# Designing an antibody Fv against KhpA

How does an antibody grip a surface made largely of β-strands, where charged side chains lie among small hydrophobic ones? This site on the bacterial RNA-binding protein KhpA mixes glutamates, arginines and a lysine with valines, isoleucines and leucines. Covering the nonpolar groups is favorable, but taking water away from their charged neighbors has a cost.

Target sequence: MNYKDLVDYMVKSLVDHPDEVEIREVEGEKSTILELRVTKEDIGKVIGKHGRIARAIRTIINASATKSGKRVVLEILD

Starting design: VH: QVQLVQSGAEVKKPGASVKVSCKAFGYTFTSGQIHWVRQAPGQGLEWVGWIYPYIDDTNYAQKFQGRVTMTRDTSISTAYMELSRLRSDDTAVYYCARAERDNNKGNIWGQGTMVTVSS VL: DIQMTQSPSSVSASVGDRVTIACRASESVSSELNWYQQRPGKAPQLLIYAASNLASGVPSRFSGSGSGTDFTLTINSLQPEDFATYYCQQDYSTPWTFGGGTKLEIK

Every structure and binding outcome here is predicted by computation, and none has been measured. Numbering is sequential along each chain. Binder residues are marked VH or VL, and residues without a chain label belong to KhpA. Each candidate is built on and compared with the incumbent, the best design so far.

## VH R101->W

Problem: What happens when tryptophan replaces this CDR-H3 arginine?

Solution: The candidate is expected to be a weaker binder, so the starting design stays. VH R101 forms a salt bridge with E22 and rests against R24. Tryptophan cannot supply that charge, which may matter here, but the candidate has no reliably modelled pose to confirm it.

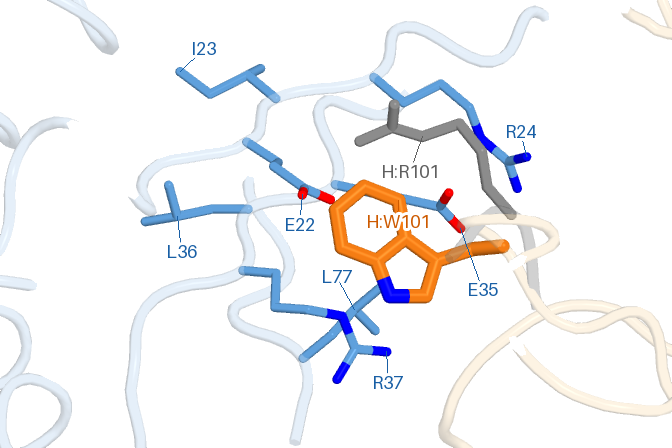
VH R101->W near target E22, R24 and R37, with the old side chain gray, the new one orange and target residues blue. Dashes in these pictures mark polar contacts in a single prediction; the text goes by what most predictions agree on, which may be fewer bonds.

## VH Y52->F

Problem: Does removing the hydroxyl from this CDR-H2 tyrosine help or hurt?

Solution: The modelled interaction gets weaker, and the change is dropped. VH Y52 lies against I33 and E75 and hydrogen-bonds to E35. Phenylalanine keeps the ring but cannot make that bond, a plausible cause, although its own placement is uncertain.

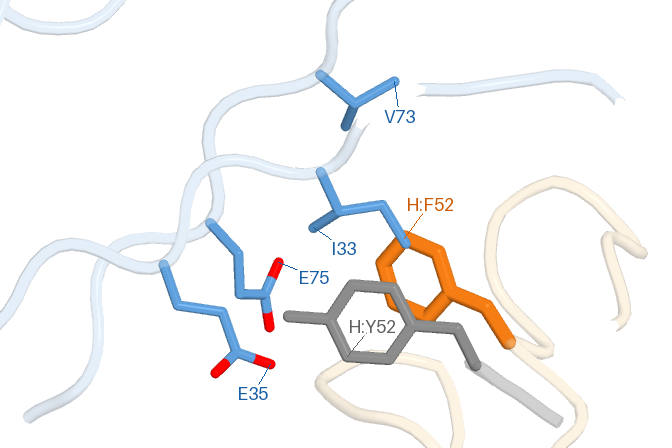
VH Y52->F with target I33, E35, V73 and E75.

## VH Y52->M

Problem: How does flexible methionine fare at the same position?

Solution: It is predicted to destabilize the complex, so tyrosine remains. No dependable pose emerges, but methionine has neither the ring that meets I33 nor the hydroxyl that reaches E35.

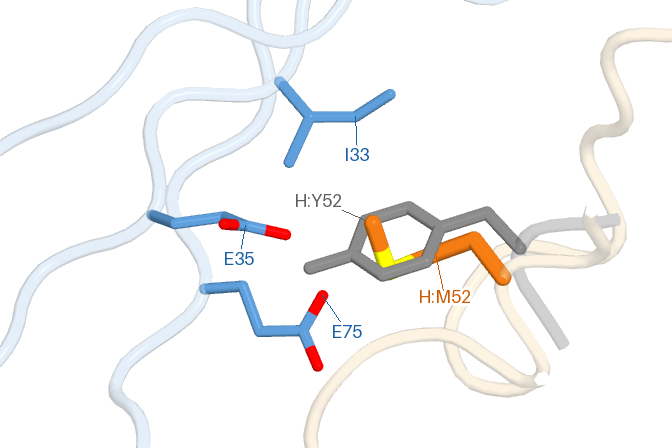
VH Y52->M with target I33, E35 and E75.

## VH Q33->L + D102->R

Problem: What follows from a nonpolar residue in CDR-H1 and a charge reversal in CDR-H3?

Solution: The pair is predicted to stabilize the complex, and this candidate becomes the incumbent. VH D102 had a backbone hydrogen bond to R37 but sat near the like charge of E22; the arginine makes no consistent contact. VH L33 grazes V26 and E35, as glutamine did, and also I33. Elsewhere, VH W50 gains packing with I33, and VH R101 with R37. Relief of repulsion and better nonpolar contact may both contribute, but neither change is tested alone.

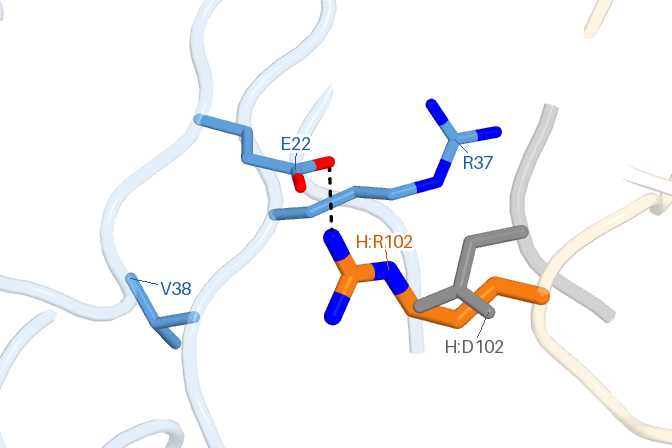
VH D102->R near target E22, R37 and V38, with the old binder overlaid on the new pose.

## VH G32->N

Problem: What does a small polar side chain do in place of this CDR-H1 glycine?

Solution: A weaker binder is expected, and glycine stays. The backbone of VH G32 hydrogen-bonds to E75. Asparagine makes its own bond to E75, but that glutamate loses its hydrogen bond from VH S31 and its packing with VH Y52. The side chain appears to disturb its neighbors.

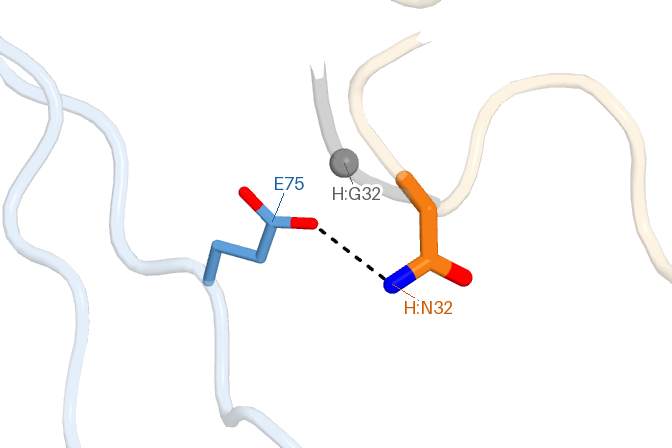
VH G32->N beside target E75.

## VH G32->R

Problem: Does a positive charge at that position change the answer?

Solution: No, the modelled interaction again gets weaker than the incumbent's. Arginine forms salt bridges with E75 and D78 and leans on L77. However, the glycine's backbone bond disappears, along with the VH S31 bond to E75 and VH Y52 packing against V73. New salt bridges apparently do not repay those losses.

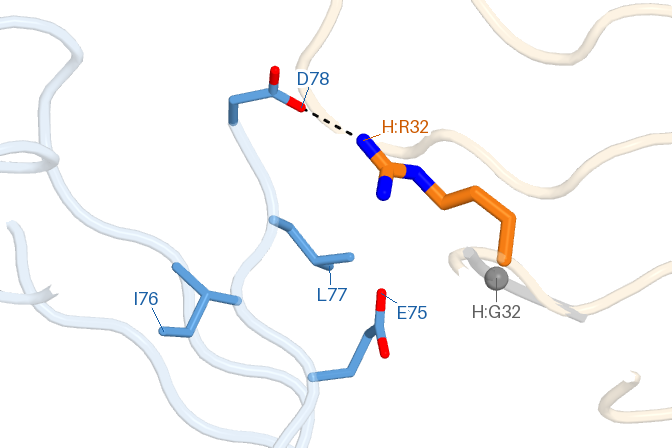
VH G32->R with target E75, L77 and D78.

## VH T58->Y

Problem: What is the effect of exchanging this CDR-H2 threonine for an aromatic residue?

Solution: The candidate is expected to be a stronger binder and takes over as incumbent. The backbone-to-backbone hydrogen bond with E29 persists, and tyrosine now also packs against that loop residue. Adding surface while preserving the bond probably explains the gain, even though VH R101 loses its packing with R37.

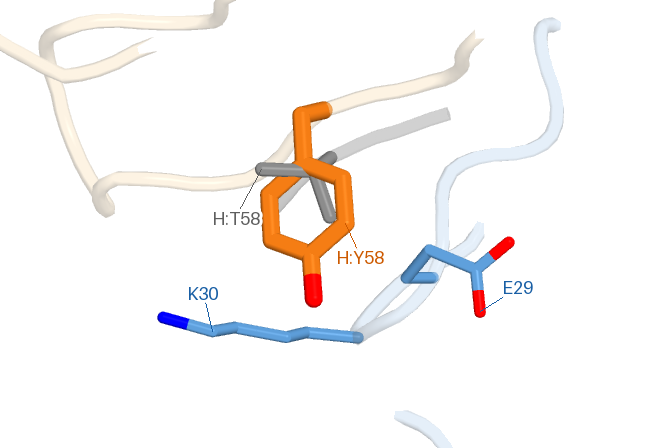
VH T58->Y beside target E29 and K30.

## VH L33->I + Y52->F

Problem: How does a leucine isomer in CDR-H1 combine with phenylalanine in CDR-H2?

Solution: The modelled interaction gets much weaker, and neither change is kept. VH I33 sits more firmly on V26 than leucine did, and VH I55 gains contact with V73. VH F52 still meets I33 and E75 but lacks the tyrosine's V73 packing and its hydrogen bond, which in this incumbent goes to E75. The earlier phenylalanine result makes the missing hydroxyl a suspect, though isoleucine may share the blame.

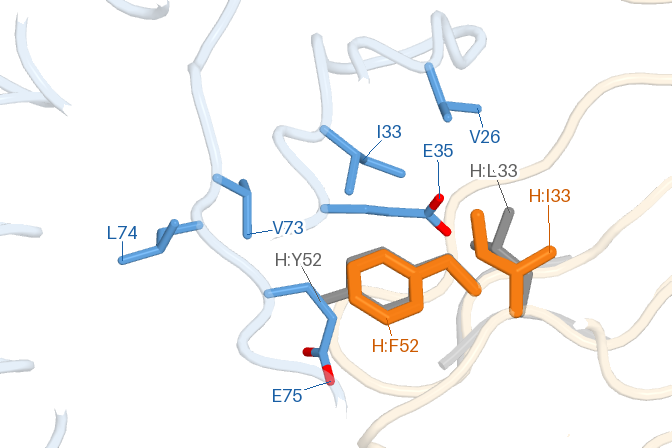
VH L33->I + Y52->F with target V26, I33, V73 and E75.

## VH G32->H

Problem: How does histidine's compact ring compare with glycine?

Solution: It is predicted to destabilize the complex greatly and is rejected. The backbone bond to E75 is lost, histidine only brushes D78, and the binder shifts, with VH R101 gaining contact with R24. This suggests that the original arrangement has little room for a ring.

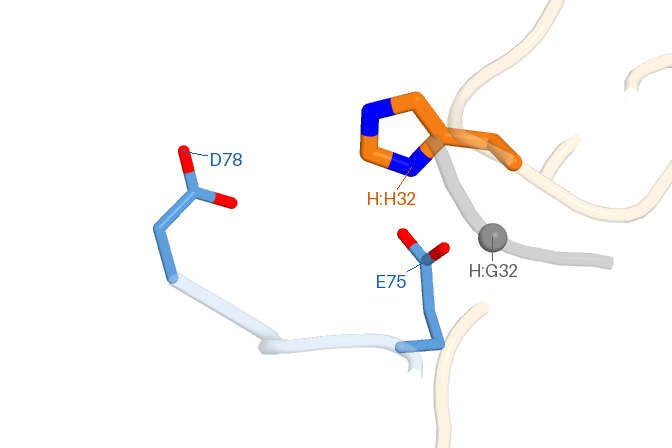
VH G32->H near target E75 and D78.

## VH I55->L + Y58->P

Problem: What do leucine and proline together do to CDR-H2?

Solution: A far weaker binder is expected, so the incumbent stands. VH I55 only skims K30, S31, R71 and V73, whereas VH Y58 holds E29 through packing and a backbone bond. Proline lacks an amide hydrogen and restricts the backbone, which could disrupt that hold. The candidate cannot be placed with confidence, and the effects of the two changes cannot be separated.

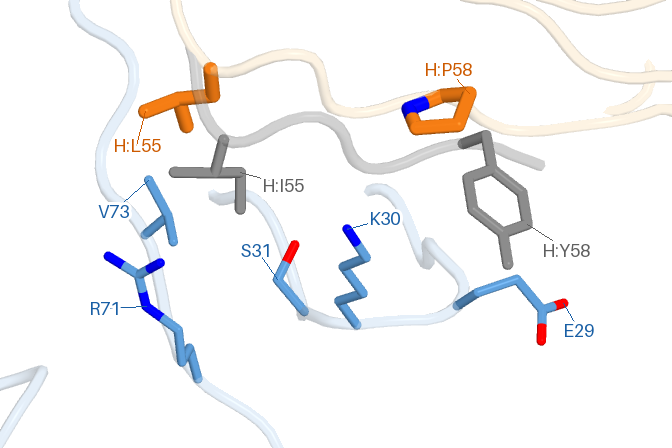
VH I55->L + Y58->P overlaid on the earlier design's pose, near target E29, K30, R71 and V73.

## VH R101->Y

Problem: Is tyrosine better or worse than this CDR-H3 arginine?

Solution: Predicted binding is about the same, and arginine stays. In the incumbent, VH R101 pairs with E75, hydrogen-bonds to the I76 backbone and touches L77. Tyrosine keeps L77, bonds to R24 and lies against R37, in what looks like an even trade.

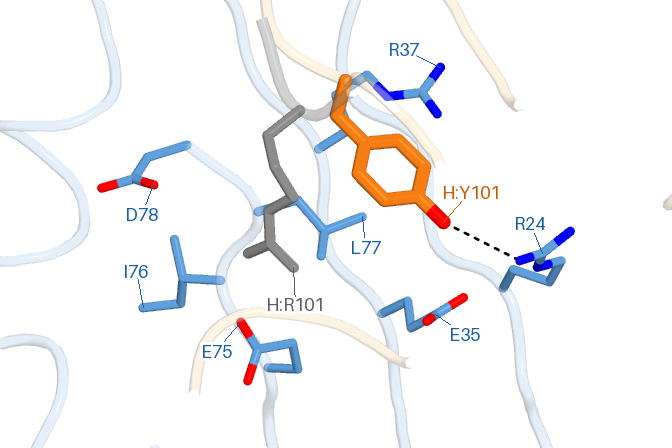
VH R101->Y with target R24, R37, E75, I76 and L77.

## VH R101->W

Problem: What does tryptophan do here in the present incumbent?

Solution: This time it is predicted to stabilize the complex, and it is carried forward. The arginine's links to E75 and I76 give way to broad packing across E22, I23, R24, E35 and L77, plus a backbone hydrogen bond to R37. On either side, VH E100 gains a salt bridge with R37, and VH R102 packs and pairs with E22.

A large flat ring suits the nonpolar stems of charged side chains. Why, then, did it fare worse in the starting design? The backgrounds differ at VH positions 33, 58 and 102. Perhaps VH R102 now supplies the positive partner for E22 that aspartate could not, though no candidate isolates this.

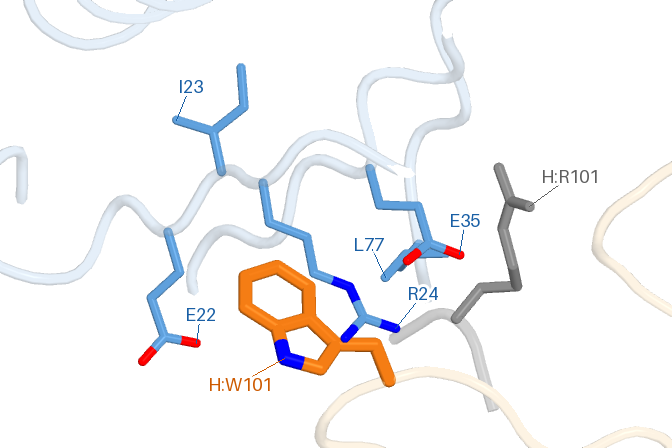
VH R101->W with target E22, I23, R24, E35 and L77, the old binder overlaid on the new pose.

## VH E100->I

Problem: What happens when this CDR-H3 acid becomes hydrophobic?

Solution: The modelled interaction is essentially unchanged, and glutamate is retained. Isoleucine exchanges the R37 salt bridge for packing against L77, while VH W101 loses contact with E35. The gain and the losses seem to cancel.

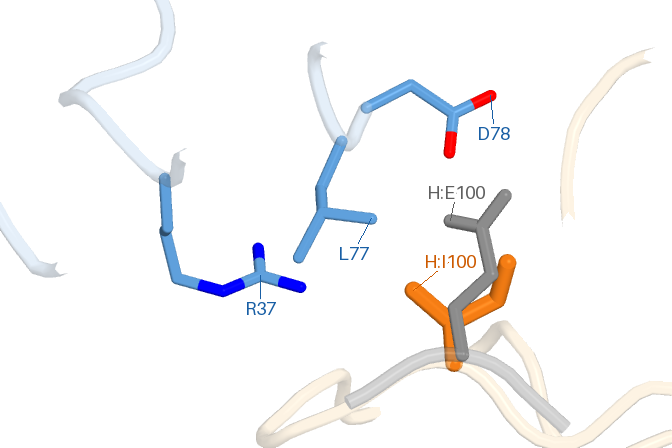
VH E100->I near target R37, L77 and D78.

## VH L33->R

Problem: How does a positive charge fare in place of this CDR-H1 leucine?

Solution: The candidate is expected to bind about as well, so leucine stays. Where leucine lightly touches V26, I33 and E35, arginine packs against V26 and forms a salt bridge with E35. It also approaches R24, whose like charge may offset the benefit.

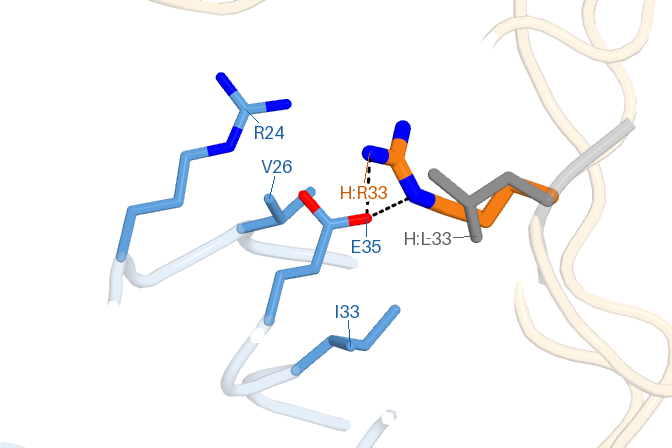
VH L33->R with target R24, V26, I33 and E35.

## VH G32->A + D57->E

Problem: What comes of adding one carbon each to a CDR-H1 and a CDR-H2 residue?

Solution: The pair is predicted to destabilize the complex severely and is discarded. VH E57 reproduces the aspartate's contacts from G28 to S31, but VH A32 loses the backbone bond to E75. Also lost are the VH S31 bond to E75, VH Y52 packing with V73 and the VH D56 backbone bond to K30. VH E100 moves near the like charge of E35, while VH I55 and VH W101 gain some packing. Alanine fits the pattern of the other glycine replacements, but the longer acid may contribute too.

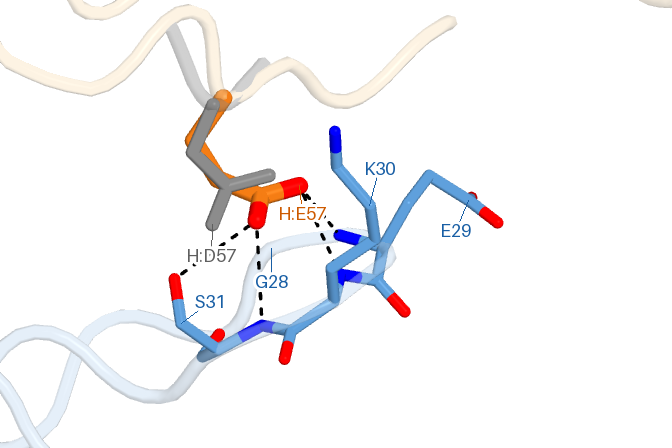
VH D57->E beside target G28, E29, K30 and S31.

## VH D57->Q + Y58->R

Problem: What if CDR-H2 is made more positive at adjacent positions?

Solution: The modelled interaction becomes far weaker, leaving the incumbent in place. VH D57 hydrogen-bonds to the backbone of E29, K30 and S31 and to the S31 side chain, a job well suited to a carboxylate. Neutral glutamine may do it poorly, and arginine removes the ring that rests on E29. Without a trustworthy pose, both explanations remain tentative.

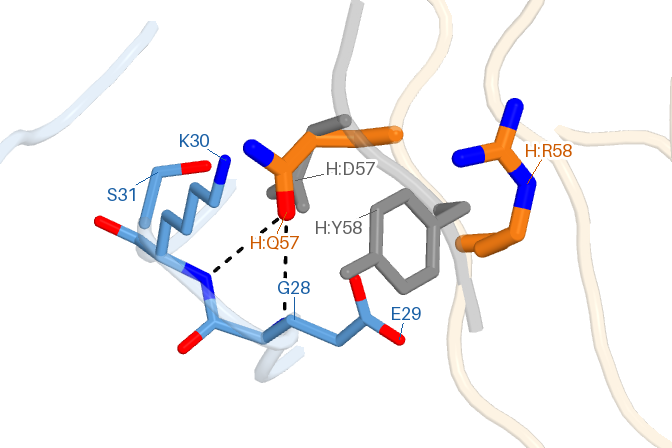
VH D57->Q + Y58->R with target G28, E29, K30 and S31.

## VH Y52->Q

Problem: How does a hydrogen-bonding side chain without a ring compare with this tyrosine?

Solution: It is expected to give a weaker binder, and tyrosine is kept. Glutamine preserves the I33 contact and the hydrogen bond to E75 but no longer packs against V73 or E75. VH Y54 also loses V73, although VH I55 gains I33 and V73, and VH W101 gains R37. Hydrogen bonding alone appears insufficient here.

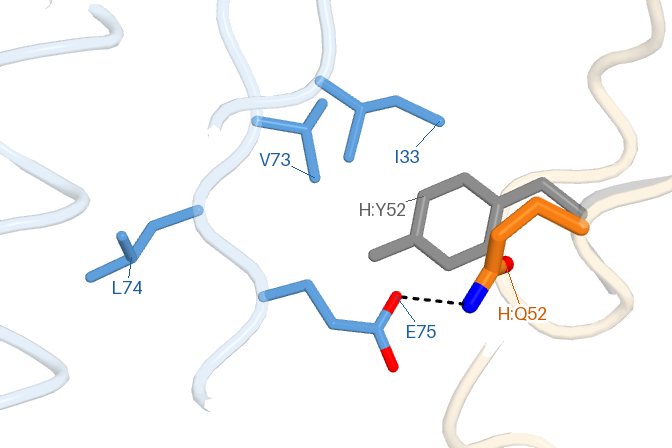
VH Y52->Q with target I33, V73 and E75.

## The final design: VH Q33->L + T58->Y + R101->W + D102->R

The best design carries these four changes. It is expected to be a far stronger binder than the start, and its interface is predicted with confidence.

Final sequences: VH: QVQLVQSGAEVKKPGASVKVSCKAFGYTFTSGLIHWVRQAPGQGLEWVGWIYPYIDDYNYAQKFQGRVTMTRDTSISTAYMELSRLRSDDTAVYYCARAEWRNNKGNIWGQGTMVTVSS VL: DIQMTQSPSSVSASVGDRVTIACRASESVSSELNWYQQRPGKAPQLLIYAASNLASGVPSRFSGSGSGTDFTLTINSLQPEDFATYYCQQDYSTPWTFGGGTKLEIK

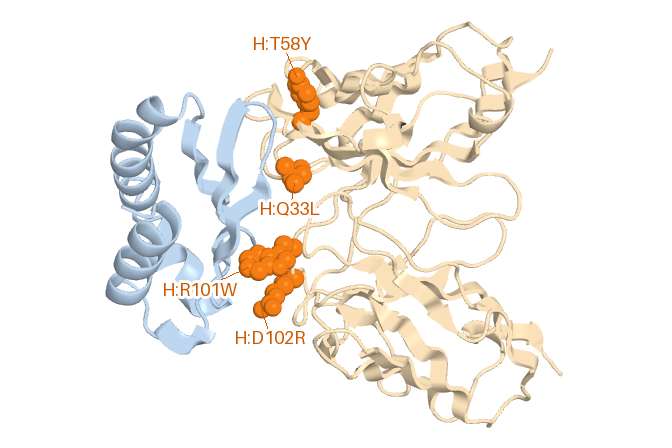
The whole final complex, with KhpA pale blue, the binder pale orange and side chains that differ from the start as orange spheres.

## What KhpA wants from a binder

The predictions favor an interface carried mainly by VH, with VL D91 bonding through its backbone to R24 and VL W96 resting on V26.

Around E75, they favor hydrogen bonds from VH S31, the VH G32 backbone and VH Y52. That tyrosine seems to need both its hydroxyl and its ring, which joins VH W50 and VH Y54 in covering the hydrophobic patch of V26, I33 and V73. Along the stretch from E27 to S31, they favor backbone recognition by VH D57, VH Y58 and VH N59, with the aromatic ring adding packing against E29.

In CDR-H3, the preferred arrangement is a broad tryptophan at VH 101 beside an arginine at VH 102 that pairs with E22. VH 33 and VH 100 are more tolerant, each accepting a charged or a nonpolar residue with similar predicted binding.

The models argue against adding a side chain at VH 32, replacing VH Y52, or making the paired CDR-H2 changes that put proline or arginine at VH 58. They also caution against judging a change by a new salt bridge alone, since its value depends on nearby charges and on the contacts its neighbors keep.